The target is the DUF7668 domain-containing protein from unclassified Emticicia, and the binder is a nanobody. Residue numbers simply count along each chain as shown, not by an antibody scheme.

Target sequence: MKKNNIEKILKKVVEYLTDGNYNLVYENDKNKRLSIAEIETAIKEYNGTISFPPNNAFDNFYDYNDESSNENFIEFNLWFDNSESDLTLSITIYETGEYSIEDIHVL
Starting binder, the first reference: EVQLVESGGGLVQAGGSLRLSCAASGSVSNILLMGWYRQAPGKQRVVVASIANSGGTRYSNSVKGRFTISRDNAKNTVYLQMNSLKPEDTAVYYCWLMLESRDYYWGQGTQVTVSS

Computed backbone of the complex, before any changes:
Amino acid sequence: MKKNNIEKILKKVVEYLTDGNYNLVYENDKNKRLSIAEIETAIKEYNGTISFPPNNAFDNFYDYNDESSNENFIEFNLWFDNSESDLTLSITIYETGEYSIEDIHVL
Amino acid sequence: EVQLVESGGGLVQAGGSLRLSCAASGSVSNILLMGWYRQAPGKQRVVVASIANSGGTRYSNSVKGRFTISRDNAKNTVYLQMNSLKPEDTAVYYCWLMLESRDYYWGQGTQVTVSS
Repeated sequence: MKKNNIEKILKKVVEYLTDGNYNLVYENDKNKRLSIAEIETAIKEYNGTISFPPNNAFDNFYDYNDESSNENFIEFNLWFDNSESDLTLSITIYETGEYSIEDIHVL
Repeated sequence: EVQLVESGGGLVQAGGSLRLSCAASGSVSNILLMGWYRQAPGKQRVVVASIANSGGTRYSNSVKGRFTISRDNAKNTVYLQMNSLKPEDTAVYYCWLMLESRDYYWGQGTQVTVSS
């Protein structure tokens, strides 16, 4: 999967999380592994305030598949207080533009 | 269907080393990611280290430079070499894996106790 496709979906999901739109994150989640409450708790119980990263931060994701894959498991570090954090979004991004949240965890 | 068995935990003095092992058995096909998390009494679990099928590794900041994760794909086994251990590393350590299907599995855990 091309990097630009991954970045487009990541930006959308992170924008929802930053805006506190946990319902939208959940409603668009293909597999719904986490509940709305689990998503909200992971964000709100982390120390600090979630902030939208600078654009160049979206170049710094971890792709556990490759460019030829159509289902890529991605890890991306969320930002709090305008700094990169160790709270990680684990997400599968599909070539169709869909996604599935796999976990939100401290790494 | 998939079972994970941890070993190698125990009691060690600060500054010491331990090597954890985790063997995956059962209906194992196409492991995407394996790793370790730990949980201390009264605290939330945290991921310590992970290793991808491609060999890429990630570490929490608290263990970088002290712990090394490695994997033997032929044995479906992941290892955690823990050096320069601190009392703060005291926890139950659980291995986990994710298949390419995104199914998760985790073990029963092994206790690591680091005395001062």

Nothing here has been measured at the bench: the structures and the binding outcomes alike are computed predictions.

The first candidate carries three CDR2 mutations, Ala52Gly, Ser54Asn and Gly56Val. In this binder, the set is predicted to boost binding by a large margin. In the reference, binder Ala52 packs against target Tyr64, while Ser54 and Gly56 make no steady contact. In the candidate, Gly52 only grazes Tyr64, but Asn54 hydrogen-bonds to the backbone of target Asp63 and packs on Tyr64, and Val56 packs on Tyr62 and Tyr64. The framework gives something up, as Val46 and Val47 lose contacts with target Val106 and His105. A likely reason for the gain is that two nearly idle positions now meet the tyrosine-rich loop, though the three mutations are not separated. All three are carried forward, and this candidate becomes the reference.

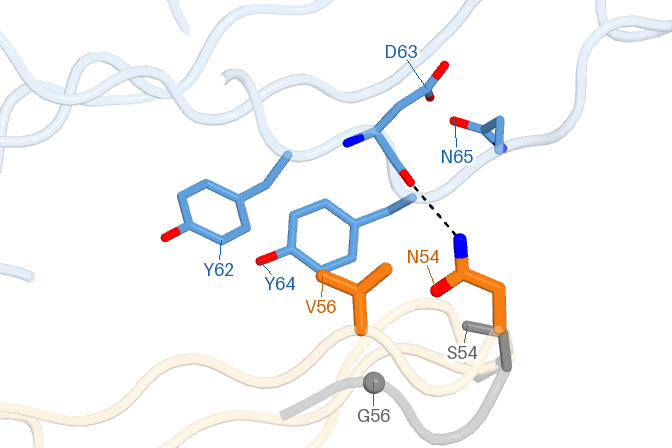
Close-up of Ser54Asn and Gly56Val, with the old side chains gray, the new ones orange, and target residues Tyr62, Asp63, Tyr64 and Asn65 blue. The close-ups each come from a single predicted structure, whose polar contacts are dashed; a bond that most other predictions lack is treated as absent in the text.

The next candidate combines Leu32Tyr in CDR1 with Val56Pro and Thr57Gly in CDR2. Effect on the binder's predicted hold on the target: much looser. In the reference, Leu32 packs on target Tyr64 and Phe73, Val56 packs on Tyr62 and Tyr64, and Thr57 makes only light contact with Tyr62. The model finds no arrangement of the candidate it can trust, so the new contacts cannot be read. Proline is rigid and glycine flexible, so the pair may disturb the shape of CDR2, but the blame cannot be divided. The reference stays.

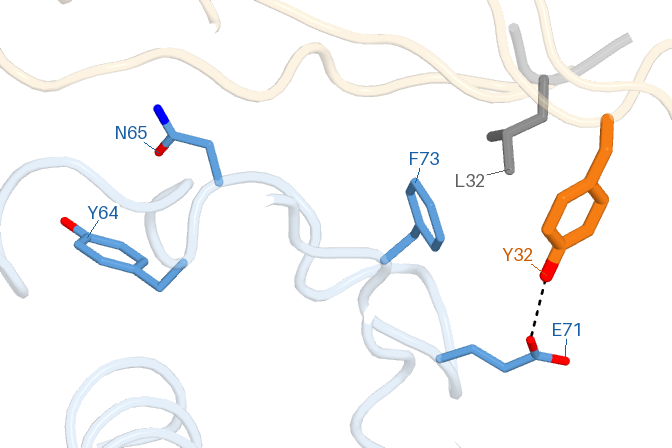
Close-up of Leu32Tyr, with target residues Tyr64, Asn65, Glu71 and Phe73.

Leu32Ala, Gly52Ala and Arg58Asn come next, the second of these restoring the starting residue. Set against the reference, this candidate is predicted to be far inferior in binding. Binder Arg58, in CDR2, has a salt bridge with target Glu75, hydrogen bonds to Asn77 and Thr88, and packing on Tyr62, Glu75 and Leu107. Asparagine has no charge to offer Glu75, and alanine is a smaller greasy surface than leucine for Tyr64 and Phe73. Either loss could plausibly hurt, but the predicted complex is too uncertain to show which does. The reference is unchanged.

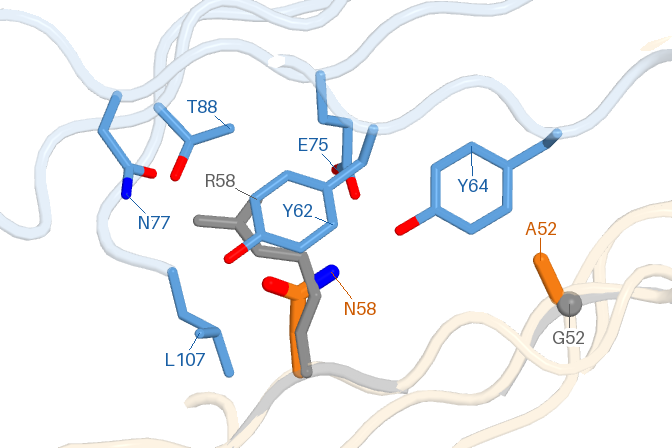
Close-up of Arg58Asn and Gly52Ala, the variant laid onto the earlier design's pose, with target residues Tyr62, Tyr64, Glu75, Asn77, Thr88 and Leu107.

Another candidate alters the same three positions: Leu32Val, Gly52Leu and Arg58His. In this binder, the combination is predicted to reduce binding greatly. Histidine is shorter than arginine and often uncharged, so it is probably a weaker partner for target Glu75. Leucine at position 52 is also much bulkier than the glycine that lightly touches Tyr64. The model commits to no pose, and these remain possible causes rather than observed ones. None of the mutations is kept.

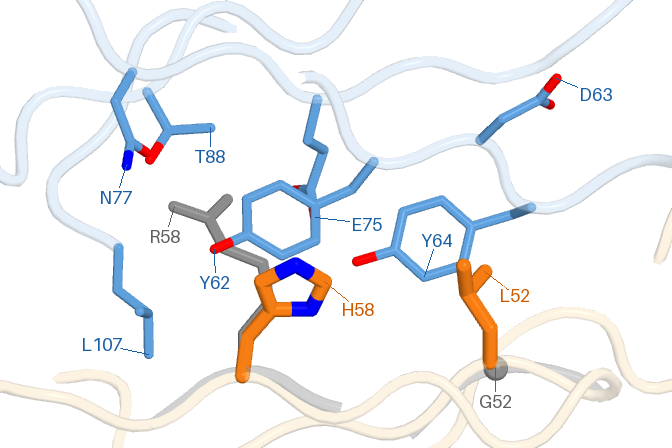
Close-up of Arg58His and Gly52Leu, the variant laid onto the earlier design's pose, with target residues Tyr62, Asp63, Tyr64, Glu75, Asn77, Thr88 and Leu107.

Change: Arg58Lys and Tyr59His in CDR2, with Met98Leu in CDR3. Effect on the binder's hold, as predicted: much looser. Here the contacts can be read. Lys58 keeps the salt bridge with target Glu75 and the packing on Tyr62, but it loses the hydrogen bonds to Asn77 and Thr88 and the packing on Leu107. Leu98 still packs on Phe73, as Met98 does, and His59 drops a faint contact with Leu107. The likeliest reading is that positive charge alone does not replace arginine's wider set of contacts, although the companion mutations leave some doubt. The reference holds.

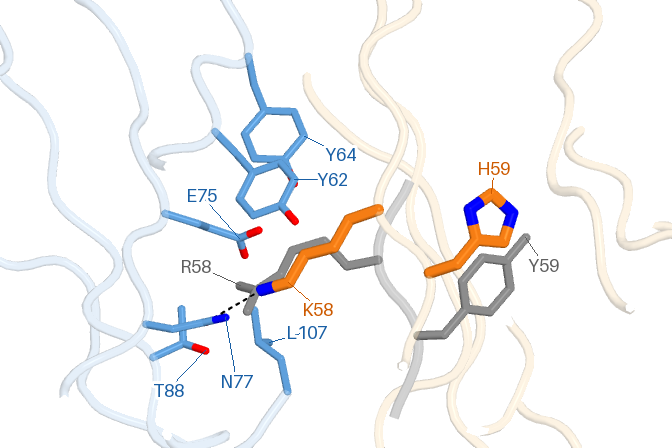
Close-up of Arg58Lys and Tyr59His, with target residues Tyr62, Tyr64, Glu75, Asn77, Thr88 and Leu107.

Two CDR1 mutations, Leu32Ile and Leu33Glu, are joined by Tyr59Ser in CDR2. The variant is set against the reference, and its predicted binding is far inferior. In the reference, binder Leu33 packs on target Tyr64, next to Leu32 on Tyr64 and Phe73. Glutamate puts a negative charge where a greasy side chain had met an aromatic ring, which is probably unfavorable. Leu32Ile is a gentler change on paper, but no reliable pose emerges to show how it behaves. The reference continues.

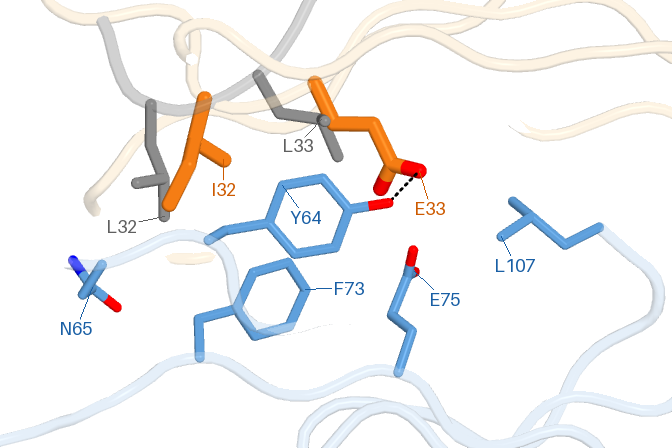
Close-up of Leu33Glu and Leu32Ile, with target residues Tyr64, Asn65, Phe73, Glu75 and Leu107.

Leu32Val, Val56Ile and Arg58Ser are made together. In this binder, they are predicted to reduce binding by a wide margin. Val56 and its isoleucine replacement are both greasy, so that mutation looks mild beside the loss of Arg58. Serine is short and uncharged, and cannot form the salt bridge with target Glu75. That is a reasonable suspicion, not a demonstrated cause, since the modelled interface is unresolved. The reference is not replaced.

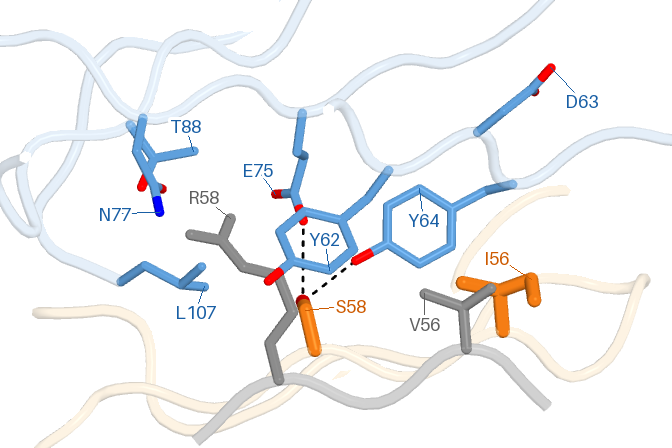
Close-up of Arg58Ser and Val56Ile, with target residues Tyr62, Asp63, Tyr64, Glu75, Asn77, Thr88 and Leu107.

Change: Asn54Tyr and Arg58Leu in CDR2, and Arg102Tyr in CDR3. Effect on the binder's predicted hold: far looser. In the reference, Arg102 forms a salt bridge with target Glu102, hydrogen-bonds to Thr92 and packs on Phe73 and Glu102. The candidate is modelled in a different pose altogether. Leu58 lies lightly against target Thr18, Lys44 and Ile50, Tyr102 packs on Lys11, Glu15 and Phe52, and Tyr54 touches nothing steadily. With both arginines gone, the binder has probably lost the charges that suit the acidic original site. The reference is retained.

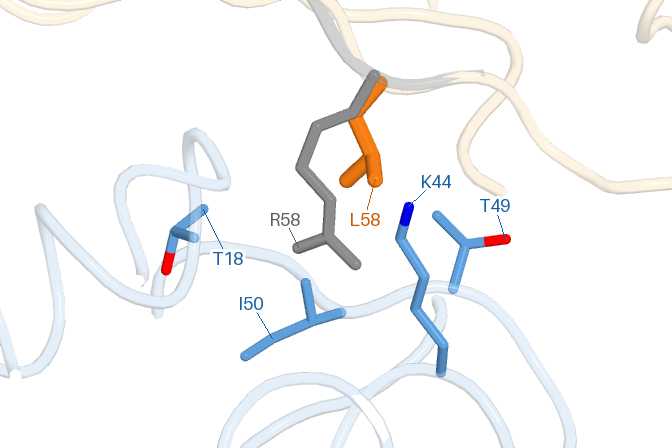
Close-up of Arg58Leu, the old binder laid onto the new pose, with target residues Thr18, Lys44, Thr49 and Ile50.

The following candidate has Leu33Glu in CDR1 and Gly52Glu and Tyr59Leu in CDR2. Compared with the reference, its binding is predicted to be far inferior. Both new glutamates sit at positions that face target Tyr64 in the reference, firmly at 33 and lightly at 52. They add negative charge to a binder whose partner already presents Glu71, Glu75 and Glu102, so repulsion is a plausible factor. No dependable pose is available to test that idea, and the reference goes on unchanged.

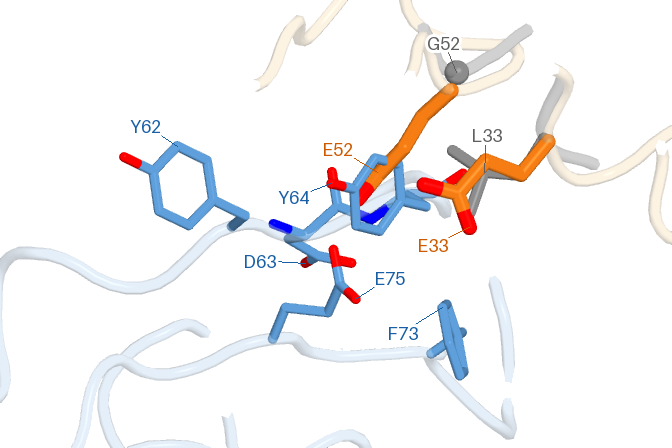
Close-up of Leu33Glu and Gly52Glu, the variant laid onto the earlier design's pose, with target residues Tyr62, Asp63, Tyr64, Phe73 and Glu75.

Val56Ile, Arg58Phe and Tyr59Ile all fall in CDR2. In this binder, the trio is predicted to reduce binding severely. Phenylalanine could in principle pack near target Tyr62 and Leu107, but it cannot pair with Glu75 or hydrogen-bond through its side chain to Asn77 and Thr88. The loss of that polar role is the likeliest problem, though the model's uncertainty about the complex prevents a direct check. The reference remains.

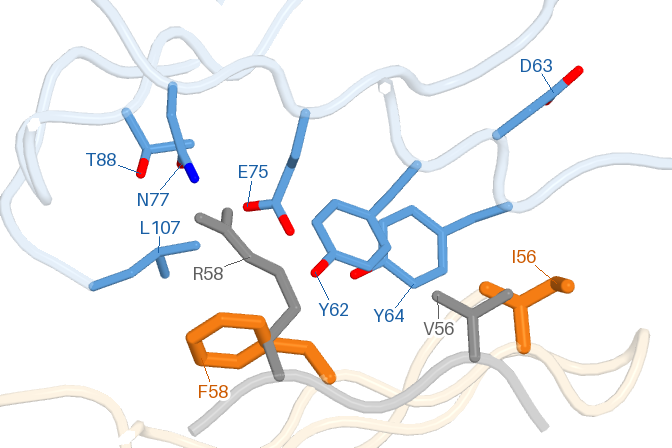
Close-up of Arg58Phe and Val56Ile, with target residues Tyr62, Asp63, Tyr64, Glu75, Asn77, Thr88 and Leu107.

Change: Leu33Asn, Tyr59Ile and Arg102Pro, one mutation in each CDR. Effect on the predicted hold: much looser. This candidate leaves Arg58 in place but removes Arg102, and with it the positive charge that meets target Glu102. Asparagine is also a more polar neighbor than leucine for Tyr64. Either could contribute, and the contacts, which are not confidently modelled, do not decide between them. The mutations are dropped.

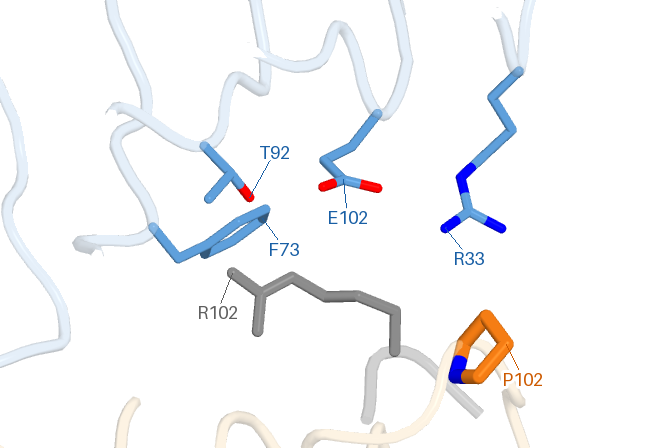
Close-up of Arg102Pro, the variant laid onto the earlier design's pose, with target residues Arg33, Phe73, Thr92 and Glu102.

Leu32Tyr returns in the next candidate, now with Tyr59Leu and Arg102His. Set against the reference, the variant is predicted to bind far less well. Histidine is smaller than arginine and less reliably charged, so it probably makes a poorer partner for target Glu102. Tyrosine at 32 is larger and more polar than the leucine that packs on Tyr64 and Phe73. The structure is again too uncertain to assign the loss, and the reference stands.

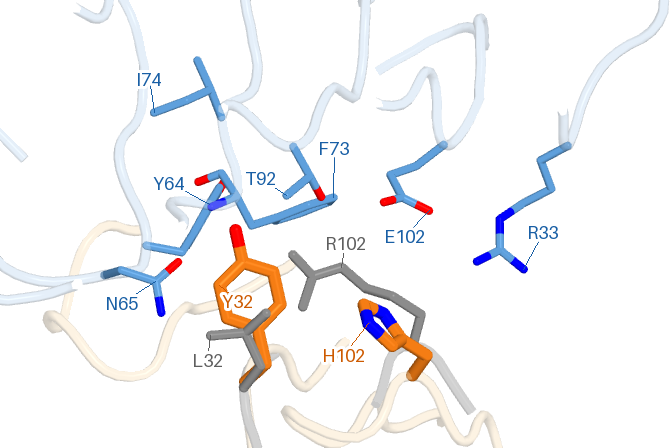
Close-up of Arg102His and Leu32Tyr, the variant laid onto the earlier design's pose, with target residues Arg33, Tyr64, Asn65, Phe73, Ile74, Thr92 and Glu102.

Three neighboring CDR2 positions change in Asn54Phe, Thr57Arg and Arg58Tyr. In this binder, the set is predicted to reduce binding heavily. The candidate still has an arginine, but at 57, where threonine only brushes target Tyr62, and not at 58, where arginine reaches Glu75. Moving the charge by one residue apparently does not preserve its value. Phe54 also lacks the side-chain polarity that lets Asn54 bond to the backbone of Asp63. No trustworthy pose separates these effects. The reference is kept.

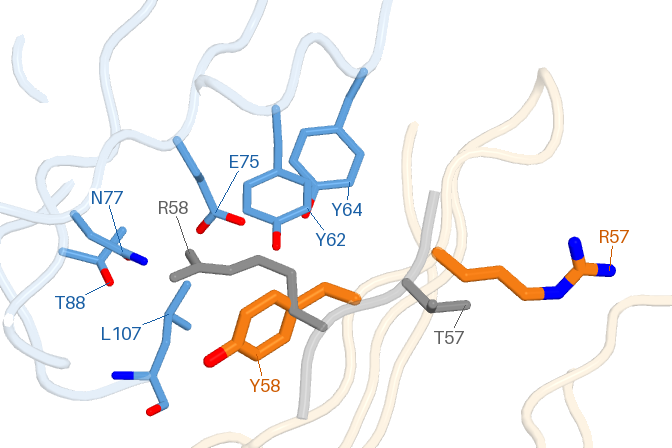
Close-up of Arg58Tyr and Thr57Arg, with target residues Tyr62, Tyr64, Glu75, Asn77, Thr88 and Leu107.

Change: Leu32Phe, Asn54Gly and Arg58Ile. Effect on the binder's predicted hold on the target: much looser. The modelled pose shifts. Phe32 keeps its packing on target Phe73 but not on Tyr64, Gly54 makes no steady contact, and Val56 leaves Tyr62. Ile58 packs on Tyr62 and Tyr64, while binder Tyr37 gains Leu107 and Ser50 gains a hydrogen bond to Tyr64. These new contacts evidently do not compensate, perhaps because uncharged isoleucine leaves Glu75 without its salt bridge. The reference is unchanged.

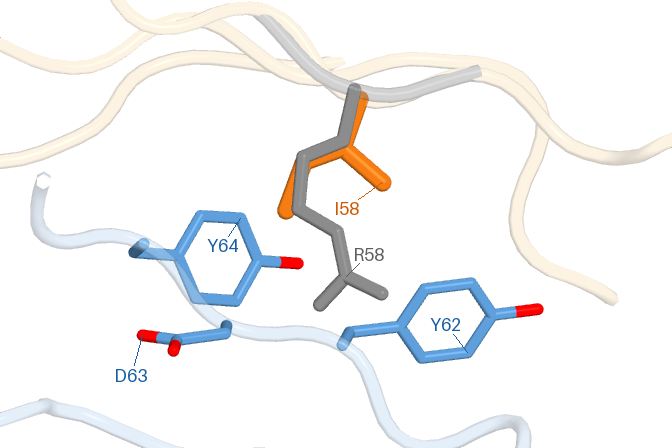
Close-up of Arg58Ile, the old binder laid onto the new pose, with target residues Tyr62, Asp63 and Tyr64.

Leu32Glu, Gly52Arg and Arg58Tyr form the next candidate. Its binding, compared with that of the reference, is predicted to be far inferior. Once more the binder holds an arginine in CDR2, this time at 52, but the one facing target Glu75 is gone. Glu32 meanwhile swaps a greasy contact with Tyr64 and Phe73 for a negative charge, a poor match on chemical grounds. The interface is not confidently modelled, so the contributions stay mixed. Nothing is carried forward.

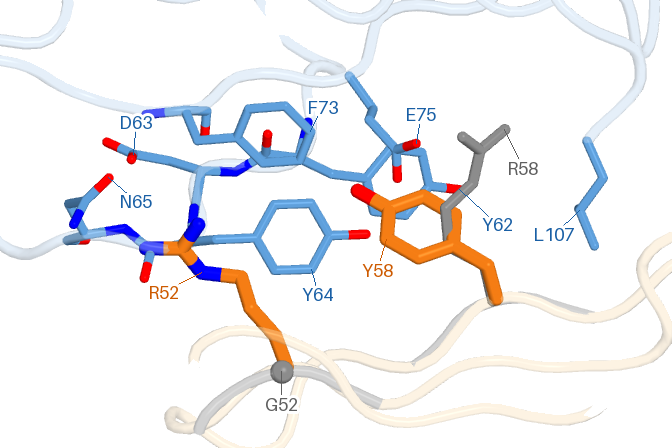
Close-up of Arg58Tyr and Gly52Arg, the variant laid onto the earlier design's pose, with target residues Tyr62, Asp63, Tyr64, Asn65, Phe73, Glu75 and Leu107.

Leu33Ile in CDR1 is combined with Glu100Gln and Tyr104Gln in CDR3. In this binder, the three are predicted to boost binding, by a plain margin. Ile33 packs on target Phe73 as well as Tyr64, where Leu33 has only Tyr64. Gln100 hydrogen-bonds to Asn65, where Glu100 has no steady contact, and Gln104 is as idle as the tyrosine before it. Arg102 adds a salt bridge with Glu71 and packing on Thr92, while Arg58 loses its hydrogen bond to Thr88. Removing a negative charge near an acidic site may help, but the mutations are not tested singly. All three are kept, and this candidate is the new reference.

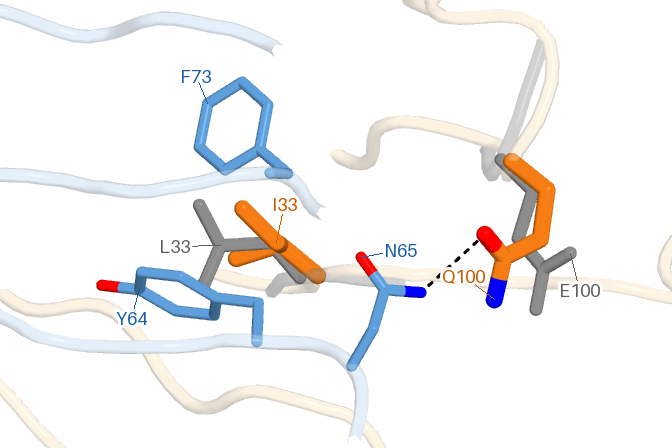
Close-up of Leu33Ile and Glu100Gln, with target residues Tyr64, Asn65 and Phe73.

Change, now on the updated reference: Asn54Leu, Arg58Tyr and Arg102Ser. Effect on the binder's predicted hold: far looser. Asn54 here hydrogen-bonds to the backbone of both target Asp63 and Asn65, and leucine's side chain cannot. The other two mutations remove both arginines, and so the positive charges facing Glu75, Glu71 and Glu102. That loss of charge is the simplest explanation, although no firm pose supports it in detail. The reference stays.

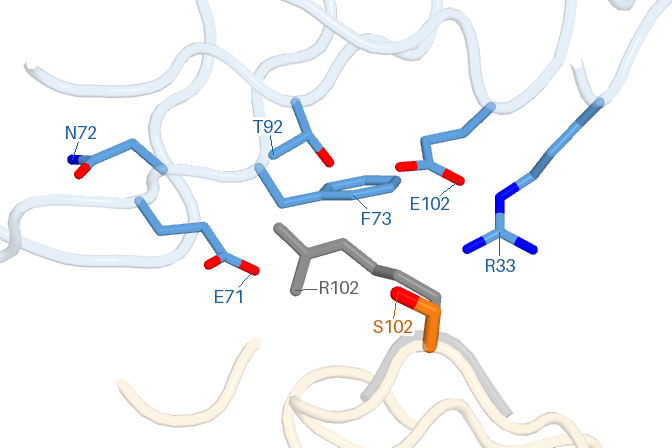
Close-up of Arg102Ser, the variant laid onto the earlier design's pose, with target residues Arg33, Glu71, Asn72, Phe73, Thr92 and Glu102.

Leu32Gly, Arg58Ser and Arg102Ser make up the last candidate. Set against the reference, it is predicted to be far inferior in binding. The contacts are readable and show a changed network. Gly32 forms a hydrogen bond through its backbone to target Asn65. Ser58 packs on Tyr62 and hydrogen-bonds to Tyr64, and Ser102 bonds to Arg33 through its backbone and also to Tyr94. Binder Asn53 gains bonds to Tyr64 and Asn65, but Gln100 loses Asn65 and Val56 loses Tyr62. New hydrogen bonds probably cannot make up for the missing salt bridges and the leucine packing. The reference is not displaced.

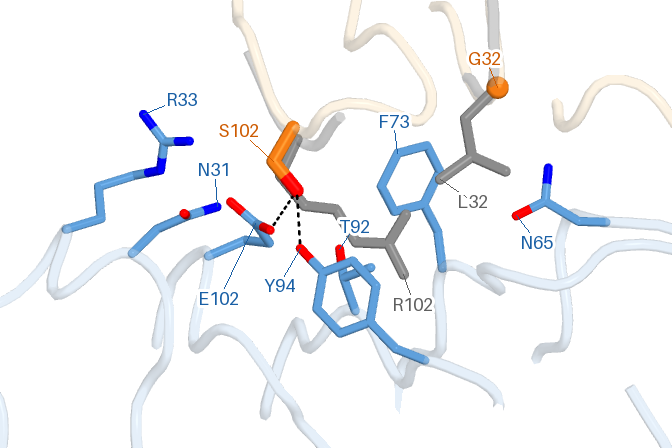
Close-up of Arg102Ser and Leu32Gly, the old binder laid onto the new pose, with target residues Asn31, Arg33, Phe73, Asn65, Thr92, Tyr94 and Glu102.

The best design overall is therefore the candidate with Leu33Ile, Glu100Gln and Tyr104Gln added to Ala52Gly, Ser54Asn and Gly56Val. It is predicted to bind far better than the starting binder.

Final binder: EVQLVESGGGLVQAGGSLRLSCAASGSVSNILIMGWYRQAPGKQRVVVASIGNNGVTRYSNSVKGRFTISRDNAKNTVYLQMNSLKPEDTAVYYCWLMLQSRDQYWGQGTQVTVSS

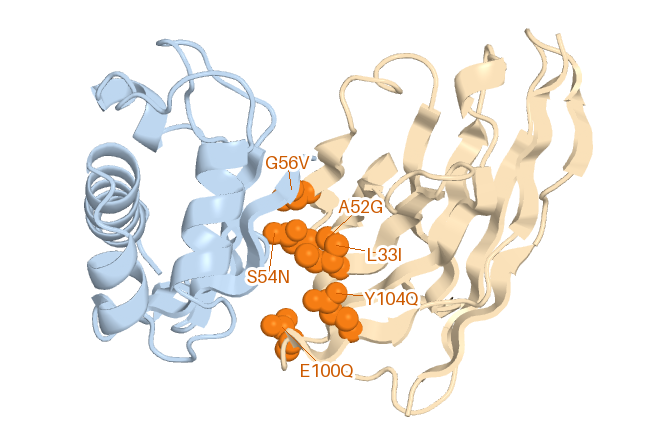
The whole final complex, with the target pale blue, the binder pale orange, and the side chains that differ from the start shown as orange spheres.

Taken together, the predictions favor a binder that brings two arginines to an acidic, aromatic surface. Arg58 serves target Glu75, Asn77, Tyr62 and Leu107, and Arg102 serves Glu71, Glu102, Thr92 and Phe73. Every candidate that replaces either one is predicted to be far worse, and even lysine at 58 does not rescue its candidate. Since other mutations always come along, the cost of each arginine alone is unknown.

Between these charges, the target's Tyr64 and Phe73 appear to want greasy side chains. Leu32 is the safe choice, as no replacement tried there accompanies a gain. Position 33 takes leucine or isoleucine, with isoleucine in the best design, while glutamate and asparagine appear only in failures. Met98 also packs on Phe73. Leucine keeps that contact, so its candidate's poor result may lie elsewhere.

Along the loop from Tyr62 to Asn65, the predictions favor a small polar side chain at 54, where asparagine reaches the backbone, and valine at 56, which packs on the tyrosines. Glycine at 52 belongs to the best design, and the larger residues tried there all sit in losing combinations. Gln100 adds a bond to Asn65. What to avoid, on this evidence, is trading away either arginine, placing negative charge at 32, 33 or 52, or putting a bulky greasy residue at 54. These are cautions drawn from grouped mutations, and single changes would be needed to confirm each one.